Interviewer: What surface does this antibody Fv cover on its target, a GNAT family N-acetyltransferase from Alteromonadales?

Target: MKTISPSVATYNELRKKVGWGNTSPEQAKTALNNSLFHVIAISNEEVIGMARVIGDGAMFFYIQDLVVDPSFQRKGVGGMLMQKIESYLVKSALPGVTIGLLSAKGKENFYQRYGYNVRDGSLLGLGMCKFIE

Starting design: VH: QVQLVESGGGVVQPGRSLRLSCAASGFTFSKESMHWVRQAPGKGLEWVAVIFRNASNKYSVDSVKGRFTISRDNSKNTLFLQMNSLRAEDTAVYYCAKDLNPNSADYDMDVWGQGTTVTVSS VL: QSVLTQPPSVSAAPGQKVTISCSGSSSYIEFYDFSWYQQLPGTAPKLLIYDDDKRPSGIPDRFSGSKSGTSTTLGITGLQTGDEADYYCGTDDTSTFSFVFGGGTKLTVL

Predicted complex (target, then binder):
């Protein structure tokens, strides 16, 4: 694991491999430059997974782009990426911080193992998102 | 100059307690992750514990869990190791160390004190 | 439970090159970042290499780190008698927020 940003090309290629949308090189560059923390997984000199944290560095942190190359899935790489994210957050987050994410469908149990709660609308409202077209 | 100075070592009987201190200077102590590392006579290095900026976030090696507690006092720039129920195998030189980068996911101990010796014997 | 294995000792003549290996499970070596520490006789350890191949300020470039296959390696060129020390590899275990040192390698400069 390296705690560095992927290149724009690598970032877009990994997203394409898991069926996520296209991002212009300019928009991807801006997104990567504005992240608080990056981690990449490398196997045989090839980047096979990534994850990042965005936010204000003080009150709100958000986990984004946790992606593993399909050929390397179910080998613990996603857990290793998440553990690096958690190590960063343990070092960086003070009491009172909120850490958020939107789970891919069917991956909620993965994040719950790290103490992330599903918001079901009973105590706190549901998660909300809007896609700009 | 970044400096760490350990104190509080000594000779104690098994089952007794000791508290080690590490005085820090030359950096913003409250922003740094801090470690304890020990070395038994003639042996290699063994990592003991870490404490983060949020002092409630602290972790230790299994062999000392429940017996040793790492803590910090940011107003005095001081790191502590409370060692209870000491055993002969806890005999070692104890070093404190500063982590290189508090915003990294990795542990890299870049500044070390000179150590304080703890001897546990009858 | 991951044990980092180092040879107990290595030796070389002044001016020569030496390498010190640190071995572990293939998943550890492949996905974990390694650091190297020097301990001169009677002194505290000193960080030589972090993040597999980076040197802190003040560490000369004759010290290098690399990773290949199932091992990570410290390289020392232009050996000096003052390089005679114990050398430890180490890595963090993020699943437990802990750190593991290798068993150490004693370098003798003959």
């Amino acid at each position: 694991m390296k705690t560095i940003s992927p290149s724009v090309a690598t970032y877009n290629e990994l997203r394409k491999k898991v069926g996520w949308g296209n991002t212009s090189p300019e928009q991807a560059k801006t997104a990567l430059n504005n992240s608080l923390f990056h981690v990449i997984a490398i196997s045989n000199e090839e980047v096979i997974g990534m994850a990042r944290v965005i936010g204000d560095g003080a009150m709100f942190f958000y986990i984004q782009d946790l992606v593993v190359d399909p050929s390397f899935q179910r080998k613990g790489v996603g857990g290793m990426l998440m553990q690096k994210i958690e190590s960063y957050l343990v070092k960086s987050a003070l009491p009172g911080v909120t850490i958020g994410l939107l789970s891919a469908k069917g991956k909620e149990n993965f994040y719950q193992r790290y103490g992330y709660n599903v918001r079901d609308g009973s105590l706190l409202g549901l998660g909300m998102c809007k896609f700009i077209e | 100059q970044v400096q760490l100075v350990e104190s509080g070592g000594g000779v104690v009987q098994p089952g007794r307690s000791l508290r080690l201190s590490c005085a820090a200077s030359g950096f913003t102590f409250s922003k740094e992750s801090m470690h304890w590392v020990r070395q038994a006579p003639g042996k290699g290095l063994e990592w003991v514990a870490v404490i983060f900026r949020n002092a409630s976030n602290k972790y230790s090696v299994d062999s000392v869990k429940g017996r040793f507690t790492i803590s910090r006092d940011n107003s005095k720039n001081t790191l502590f190791l409370q060692m209870n129920s000491l055993r002969a195998e806890d005999t070692a030189v104890y070093y404190c160390a500063k982590d290189l980068n508090p915003n990294s996911a990795d542990y890299d101990m870049d500044v070390w004190g000179q150590g304080t010796t703890v001897t546990v014997s009858s | 439970q991951s044990v980092l294995t180092q040879p107990p000792s290595v030796s070389a003549a002044p001016g020569q090159k030496v390498t010190i290996s640190c071995s572990g499970s293939s998943s550890y070596i492949e996905f974990y970042d390694f650091s190297w520490y020097q301990q001169l006789p009677g002194t505290a350890p000193k960080l030589l290499i972090y993040d597999d191949d980076k040197r802190p300020s003040g560490i000369p470039d004759r010290f290098s780190g690399s990773k290949s296959g199932t091992s990570t390696t410290l390289g020392i060129t232009g050996l000096q008698t003052g390089d005679e020390a114990d050398y430890y590899c180490g890595t963090d275990d993020t699943s437990t927020f802990s750190f593991v040192f290798g068993g150490g390698t004693k370098l003798t400069v003959l």

Designer: It covers the helix running through M80, K84 and K91, the neighboring strands, and the N-terminus. Every structure and binding outcome here is computed, not measured. Binder residues carry H: or L: for the heavy or light chain, each numbered sequentially, and target residues have no prefix.

Interviewer: What comes of Y to K at position L:28 with I to A at L:29?

Designer: The pair is predicted to improve binding and becomes the working design. L:K28 rests against M80, where tyrosine had no lasting contact, and L:D33 gains a salt bridge to K84. L:29 stays off the target, though it could contribute indirectly.

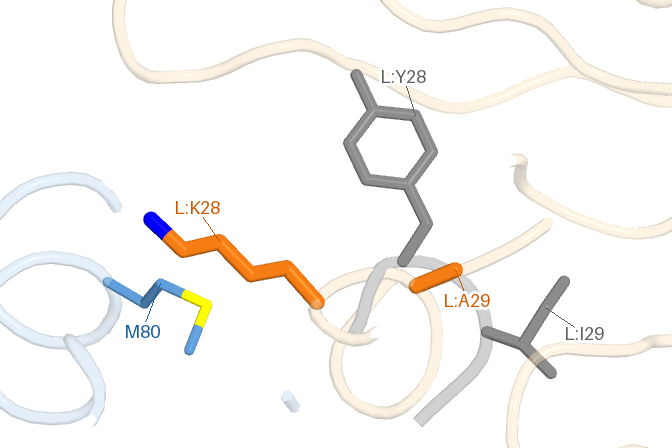
Y to K at L:28 and I to A at L:29 near M80, with old side chains gray, new ones orange and target residues blue. The close-ups each come from a single predicted structure, whose polar contacts are dashed; the text follows the consensus of the predictions, so the two can differ.

Interviewer: And S to D at position H:33, with E to D at L:30?

Designer: That is predicted to destabilize the complex severely. L:E30 hydrogen-bonds to S43, while H:S33 grazes K91. The shorter aspartate may miss S43, but the variant has no reliable structure to check.

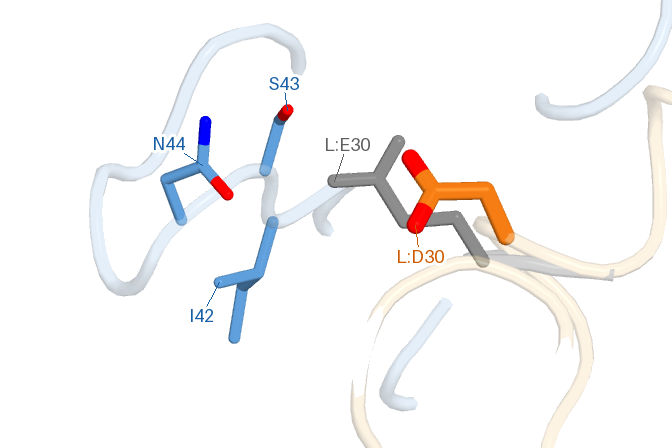
E to D at L:30, beside I42, S43 and N44.

Interviewer: What about N to V at position H:103 and S to D at L:95?

Designer: By the model, this variant is far less likely to bind, and its placement is uncertain. H:N103 only brushes F37, Y88 and S92, as L:S95 does Q83, so the contacts explain little.

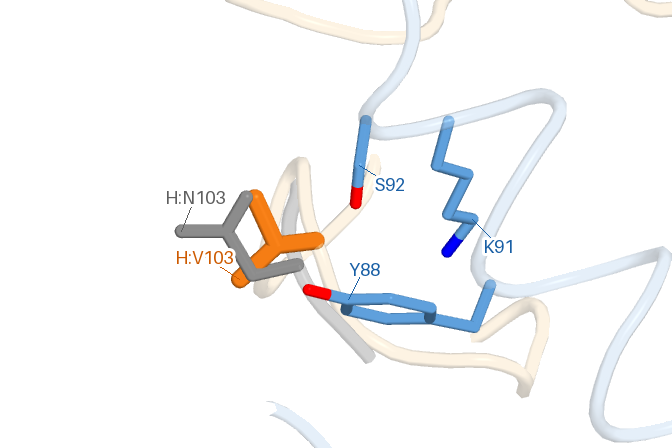
N to V at H:103, near Y88, K91 and S92.

Interviewer: Suppose those positions go N to D at H:103 and S to A at L:95?

Designer: This is predicted to be harmless, without earning a place in the working design. Both positions remain at the fringe, near Y88 and S92 or Q83, and L:F31 adds contact with I42.

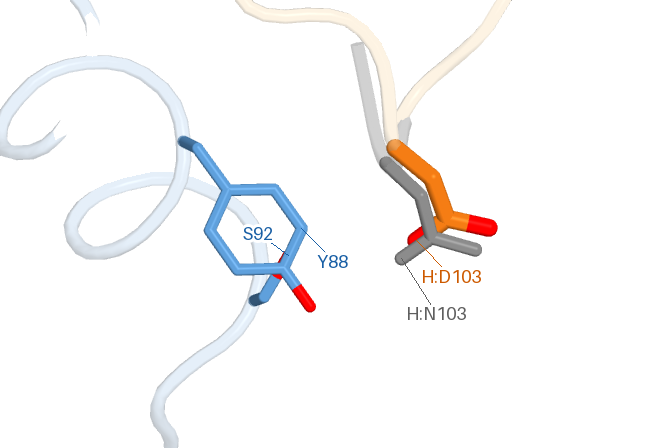
N to D at H:103, near Y88 and S92.

Interviewer: How do Y to F at position H:59 and A to L at H:105 fare?

Designer: They are predicted to impair binding greatly, leaving no dependable arrangement. H:Y59 skims V90, whereas H:A105 nestles against F37 and K84. Leucine may be too large there, though neither substitution is isolated.

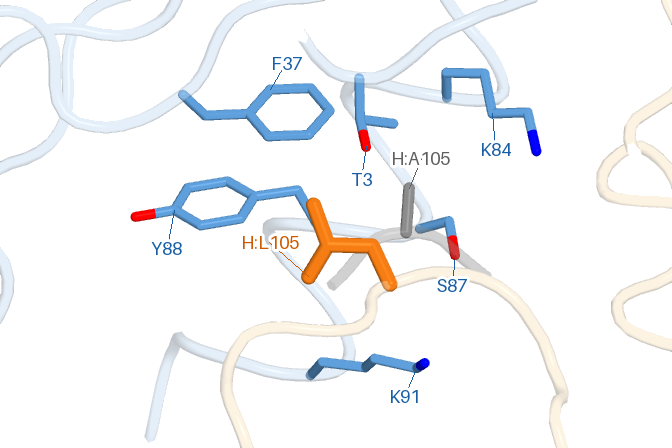
A to L at H:105, among F37, K84, S87 and Y88.

Interviewer: And N to M at position H:103, with K to I at L:28?

Designer: Predicted binding weakens sharply, and the complex cannot be modelled with confidence. Disturbing the lysine's contact with M80 could matter, as could placing a hydrophobic chain at the lightly engaged H:103.

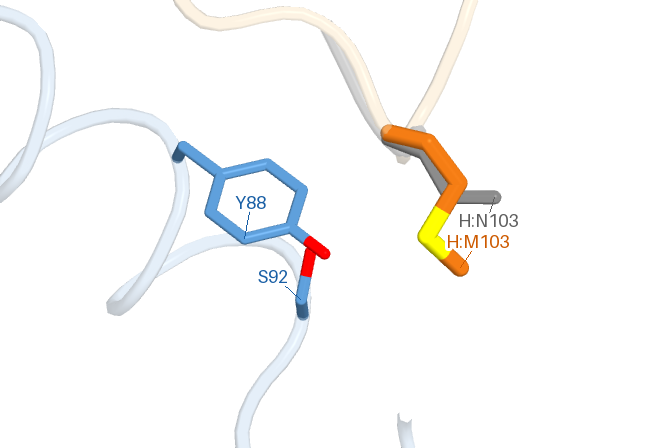
N to M at H:103, beside Y88 and S92.

Interviewer: What does D to W at position L:33 do alone?

Designer: It is predicted to be very harmful. The aspartate lies against M1 and pairs with K84. Tryptophan removes the charge and probably crowds the site, although no trustworthy structure shows how.

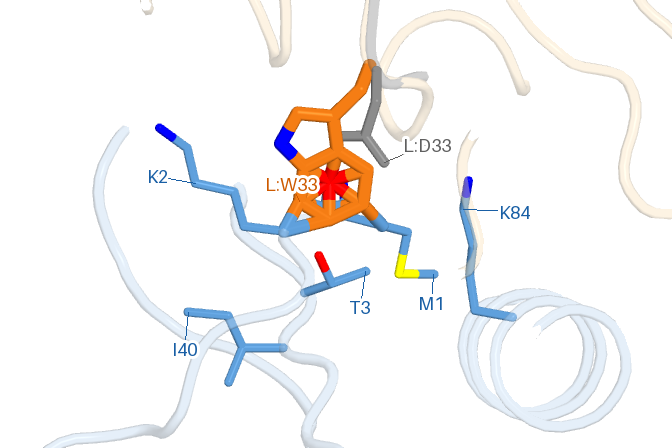
D to W at L:33, near M1, K2 and K84.

Interviewer: What follows from D to E at position H:99 and F to M at L:31?

Designer: Together they are predicted to weaken binding. H:99 goes from a faint touch to a salt bridge with K91. However, L:M31, while keeping the backbone hydrogen bond to M1, loses packing against M1, A41, I48 and V77. The ring seems to fill this hydrophobic patch better.

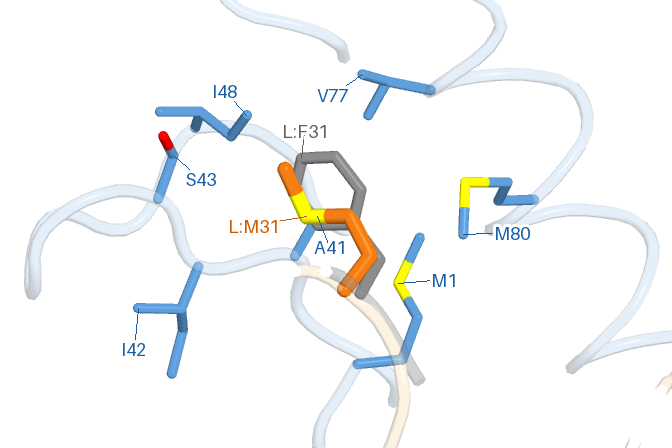
F to M at L:31, among M1, A41, I48, V77 and M80.

Interviewer: How about A to P at position H:55 with N to G at H:103?

Designer: This round is predicted to stabilize the complex, and both substitutions join the working design. H:55 makes no persistent contact either way, H:103 stays peripheral, and H:A105 gains packing against Y88. A change in loop shape may be responsible.

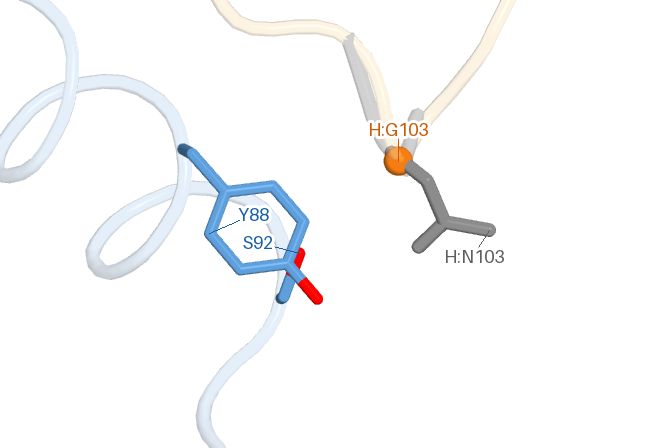
N to G at H:103, near Y88 and S92.

Interviewer: And going back, G to N at position H:103?

Designer: Predicted binding is essentially unchanged, so glycine stays. Light contact merely shifts from F37 and Y88 to Y88 and S92. This suggests that H:P55 supplies the previous gain, perhaps by stiffening its loop.

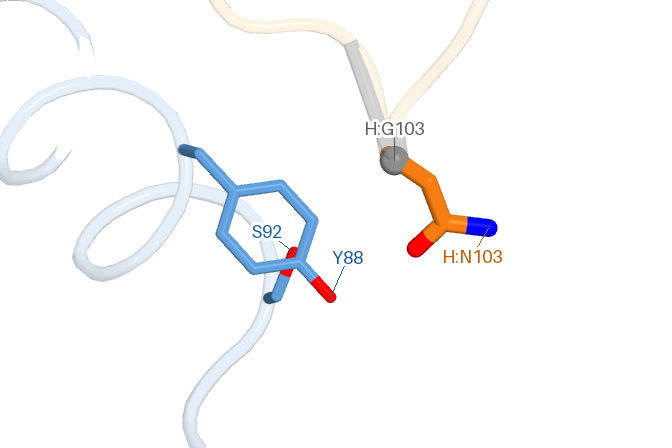
G to N at H:103, near Y88 and S92.

Interviewer: What happens with K to H at position L:28 and F to V at L:31?

Designer: The model makes binding much less likely. Histidine lets go of M80, and valine retains only M80 from the ring's broad patch. L:E30 takes over the backbone bond to M1 but leaves S43, and L:D51 loses its hydrogen bond to K2, suggesting a displaced loop.

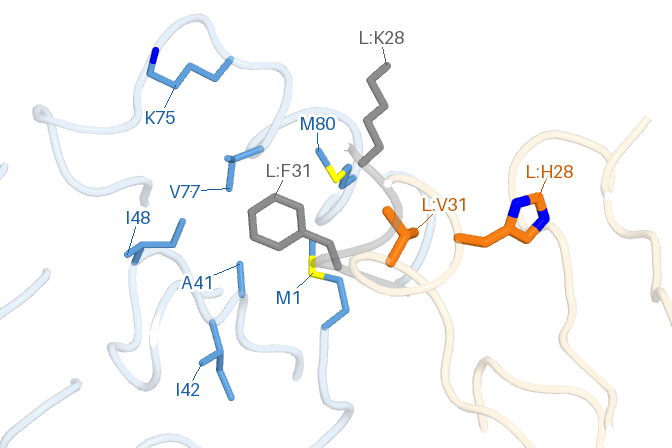
K to H at L:28 and F to V at L:31, near M1, I48, V77 and M80.

Interviewer: And S to Y at position H:104, with A to R at H:105?

Designer: These are predicted to destabilize the complex badly, with no credible docking. H:S104 has a backbone hydrogen bond with K91, and H:A105 fits against F37, K84 and Y88. Both replacements add bulk, and arginine may also repel the nearby lysines.

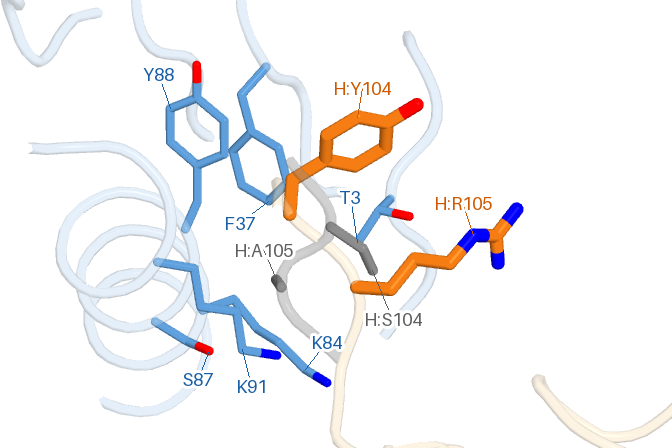
S to Y at H:104 and A to R at H:105, near F37, K84, Y88 and K91.

Interviewer: What about F to R at position L:31?

Designer: This alone is predicted to impair binding drastically. The new geometry is unclear, but the hydrophobic patch around A41, I48 and V77 is presumably a poor home for a charge.

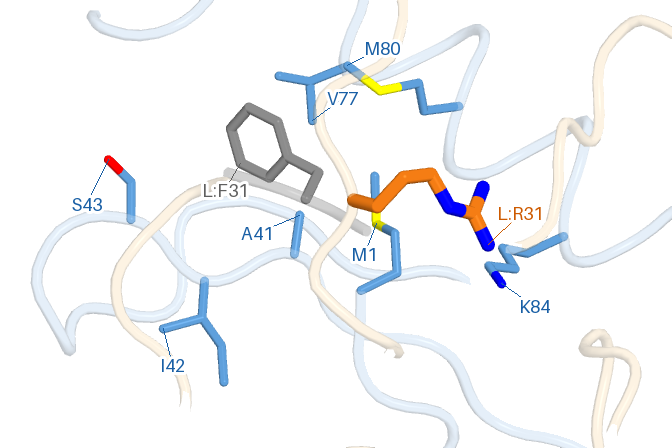
F to R at L:31, laid onto the earlier design's pose near M1, A41, V77 and M80.

Interviewer: And D to N at position L:33?

Designer: It is predicted to be harmless, though it is not kept. A hydrogen bond to the M1 backbone replaces the M1 packing and K84 salt bridge. The charge appears dispensable, which points to size as tryptophan's problem.

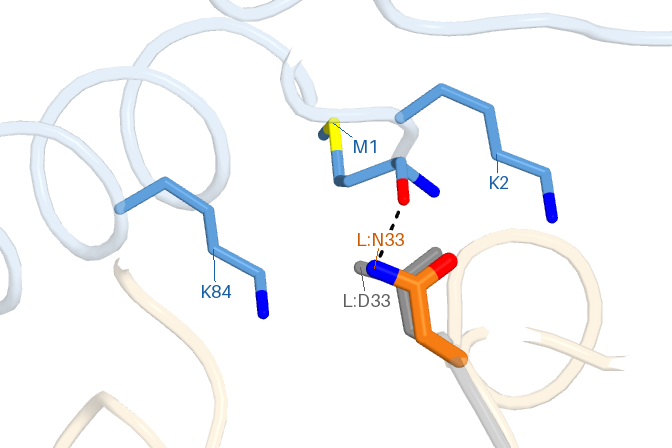
D to N at L:33, beside M1, K2 and K84.

Interviewer: How does S to D at position H:33 fare with N to Y at H:57?

Designer: The combination is predicted to be harmful. Tyrosine keeps asparagine's contact with V90. H:D33 gains a salt bridge to K91 as H:D99 loses its own, so the acids may compete. Packing also disappears between H:N54 and P95, and between H:A105 and Y88.

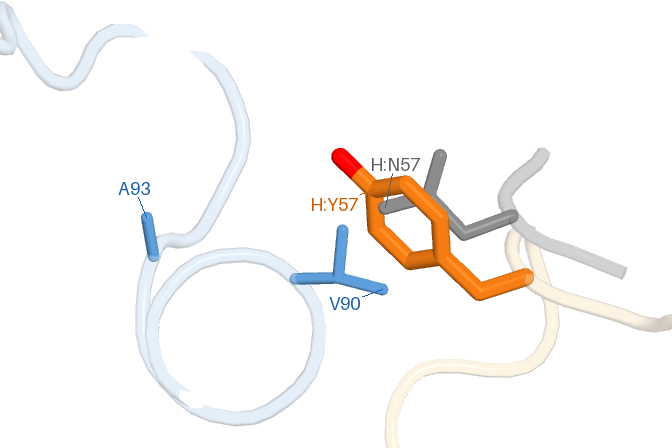
N to Y at H:57, near V90 and A93.

Interviewer: What does F to A at position H:52 do?

Designer: It is predicted to strengthen binding and enters the working design. Alanine hardly reaches V90 and K91, which the ring pressed against, but H:Y59 now settles onto V90 and H:S104 gains a hydrogen bond to K91. Removing bulk plausibly lets these neighbors approach, outweighing the lost salt bridge between L:D92 and K84.

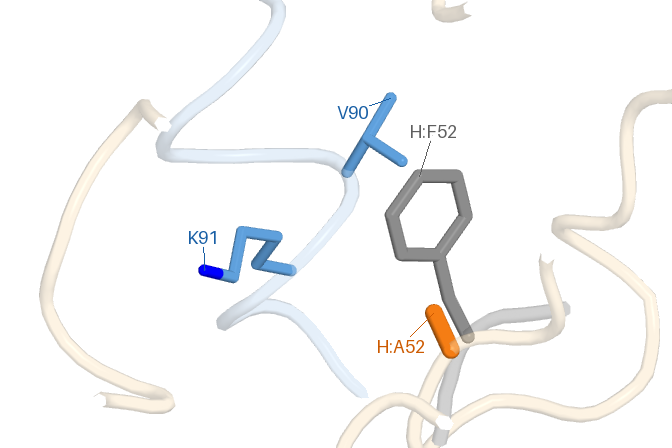
F to A at H:52, beside V90 and K91.

Interviewer: And R to K at position H:53, with D to L at L:52?

Designer: The pair is predicted to weaken binding. Lysine preserves packing against S92 and L94, while its hydrogen bond moves from the backbone of K91 to that of S92. Leucine gives up the salt bridge to K2, a plausible cost. L:F31 also loses some packing, and L:D33 parts from K84.

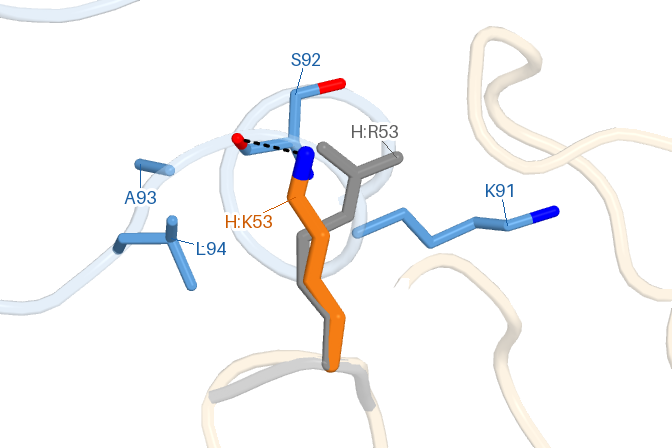
R to K at H:53, near K91, S92 and L94.

Interviewer: Which design comes out best overall?

Designer: This one: VH: QVQLVESGGGVVQPGRSLRLSCAASGFTFSKESMHWVRQAPGKGLEWVAVIARNPSNKYSVDSVKGRFTISRDNSKNTLFLQMNSLRAEDTAVYYCAKDLNPGSADYDMDVWGQGTTVTVSS VL: QSVLTQPPSVSAAPGQKVTISCSGSSSKAEFYDFSWYQQLPGTAPKLLIYDDDKRPSGIPDRFSGSKSGTSTTLGITGLQTGDEADYYCGTDDTSTFSFVFGGGTKLTVL

It carries L:K28, L:A29, H:A52, H:P55 and H:G103. By the model, it is far more likely to bind than the starting design, although confidence in its interface is moderate.

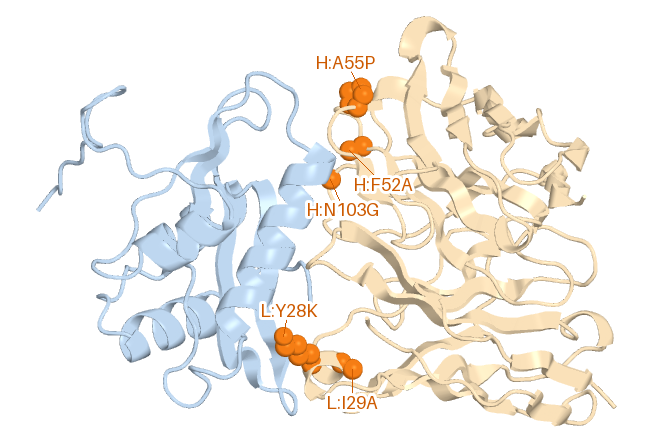
The final complex, with the target pale blue, the binder pale orange and side chains that differ from the start as orange spheres.

Interviewer: So what does this target want from a binder?

Designer: The predictions favor acidic partners for its lysines: H:D99 for K91, H:D106 for K84, and L:D51 and L:D52 for K2. They favor phenylalanine at L:31 on the hydrophobic patch, flanked by L:K28 on M80 and L:E30 on S43, and a compact polar residue at L:33. Small side chains suit H:52 and apparently H:105, while H:Y59 and L:F97 cover V90.

They argue against replacing the L:31 ring or putting bulk at L:33. Less certainly, since the evidence comes from paired substitutions, they also discourage enlarging H:104 or H:105, making H:103 hydrophobic, adding an acid at H:33 or removing the one at L:52.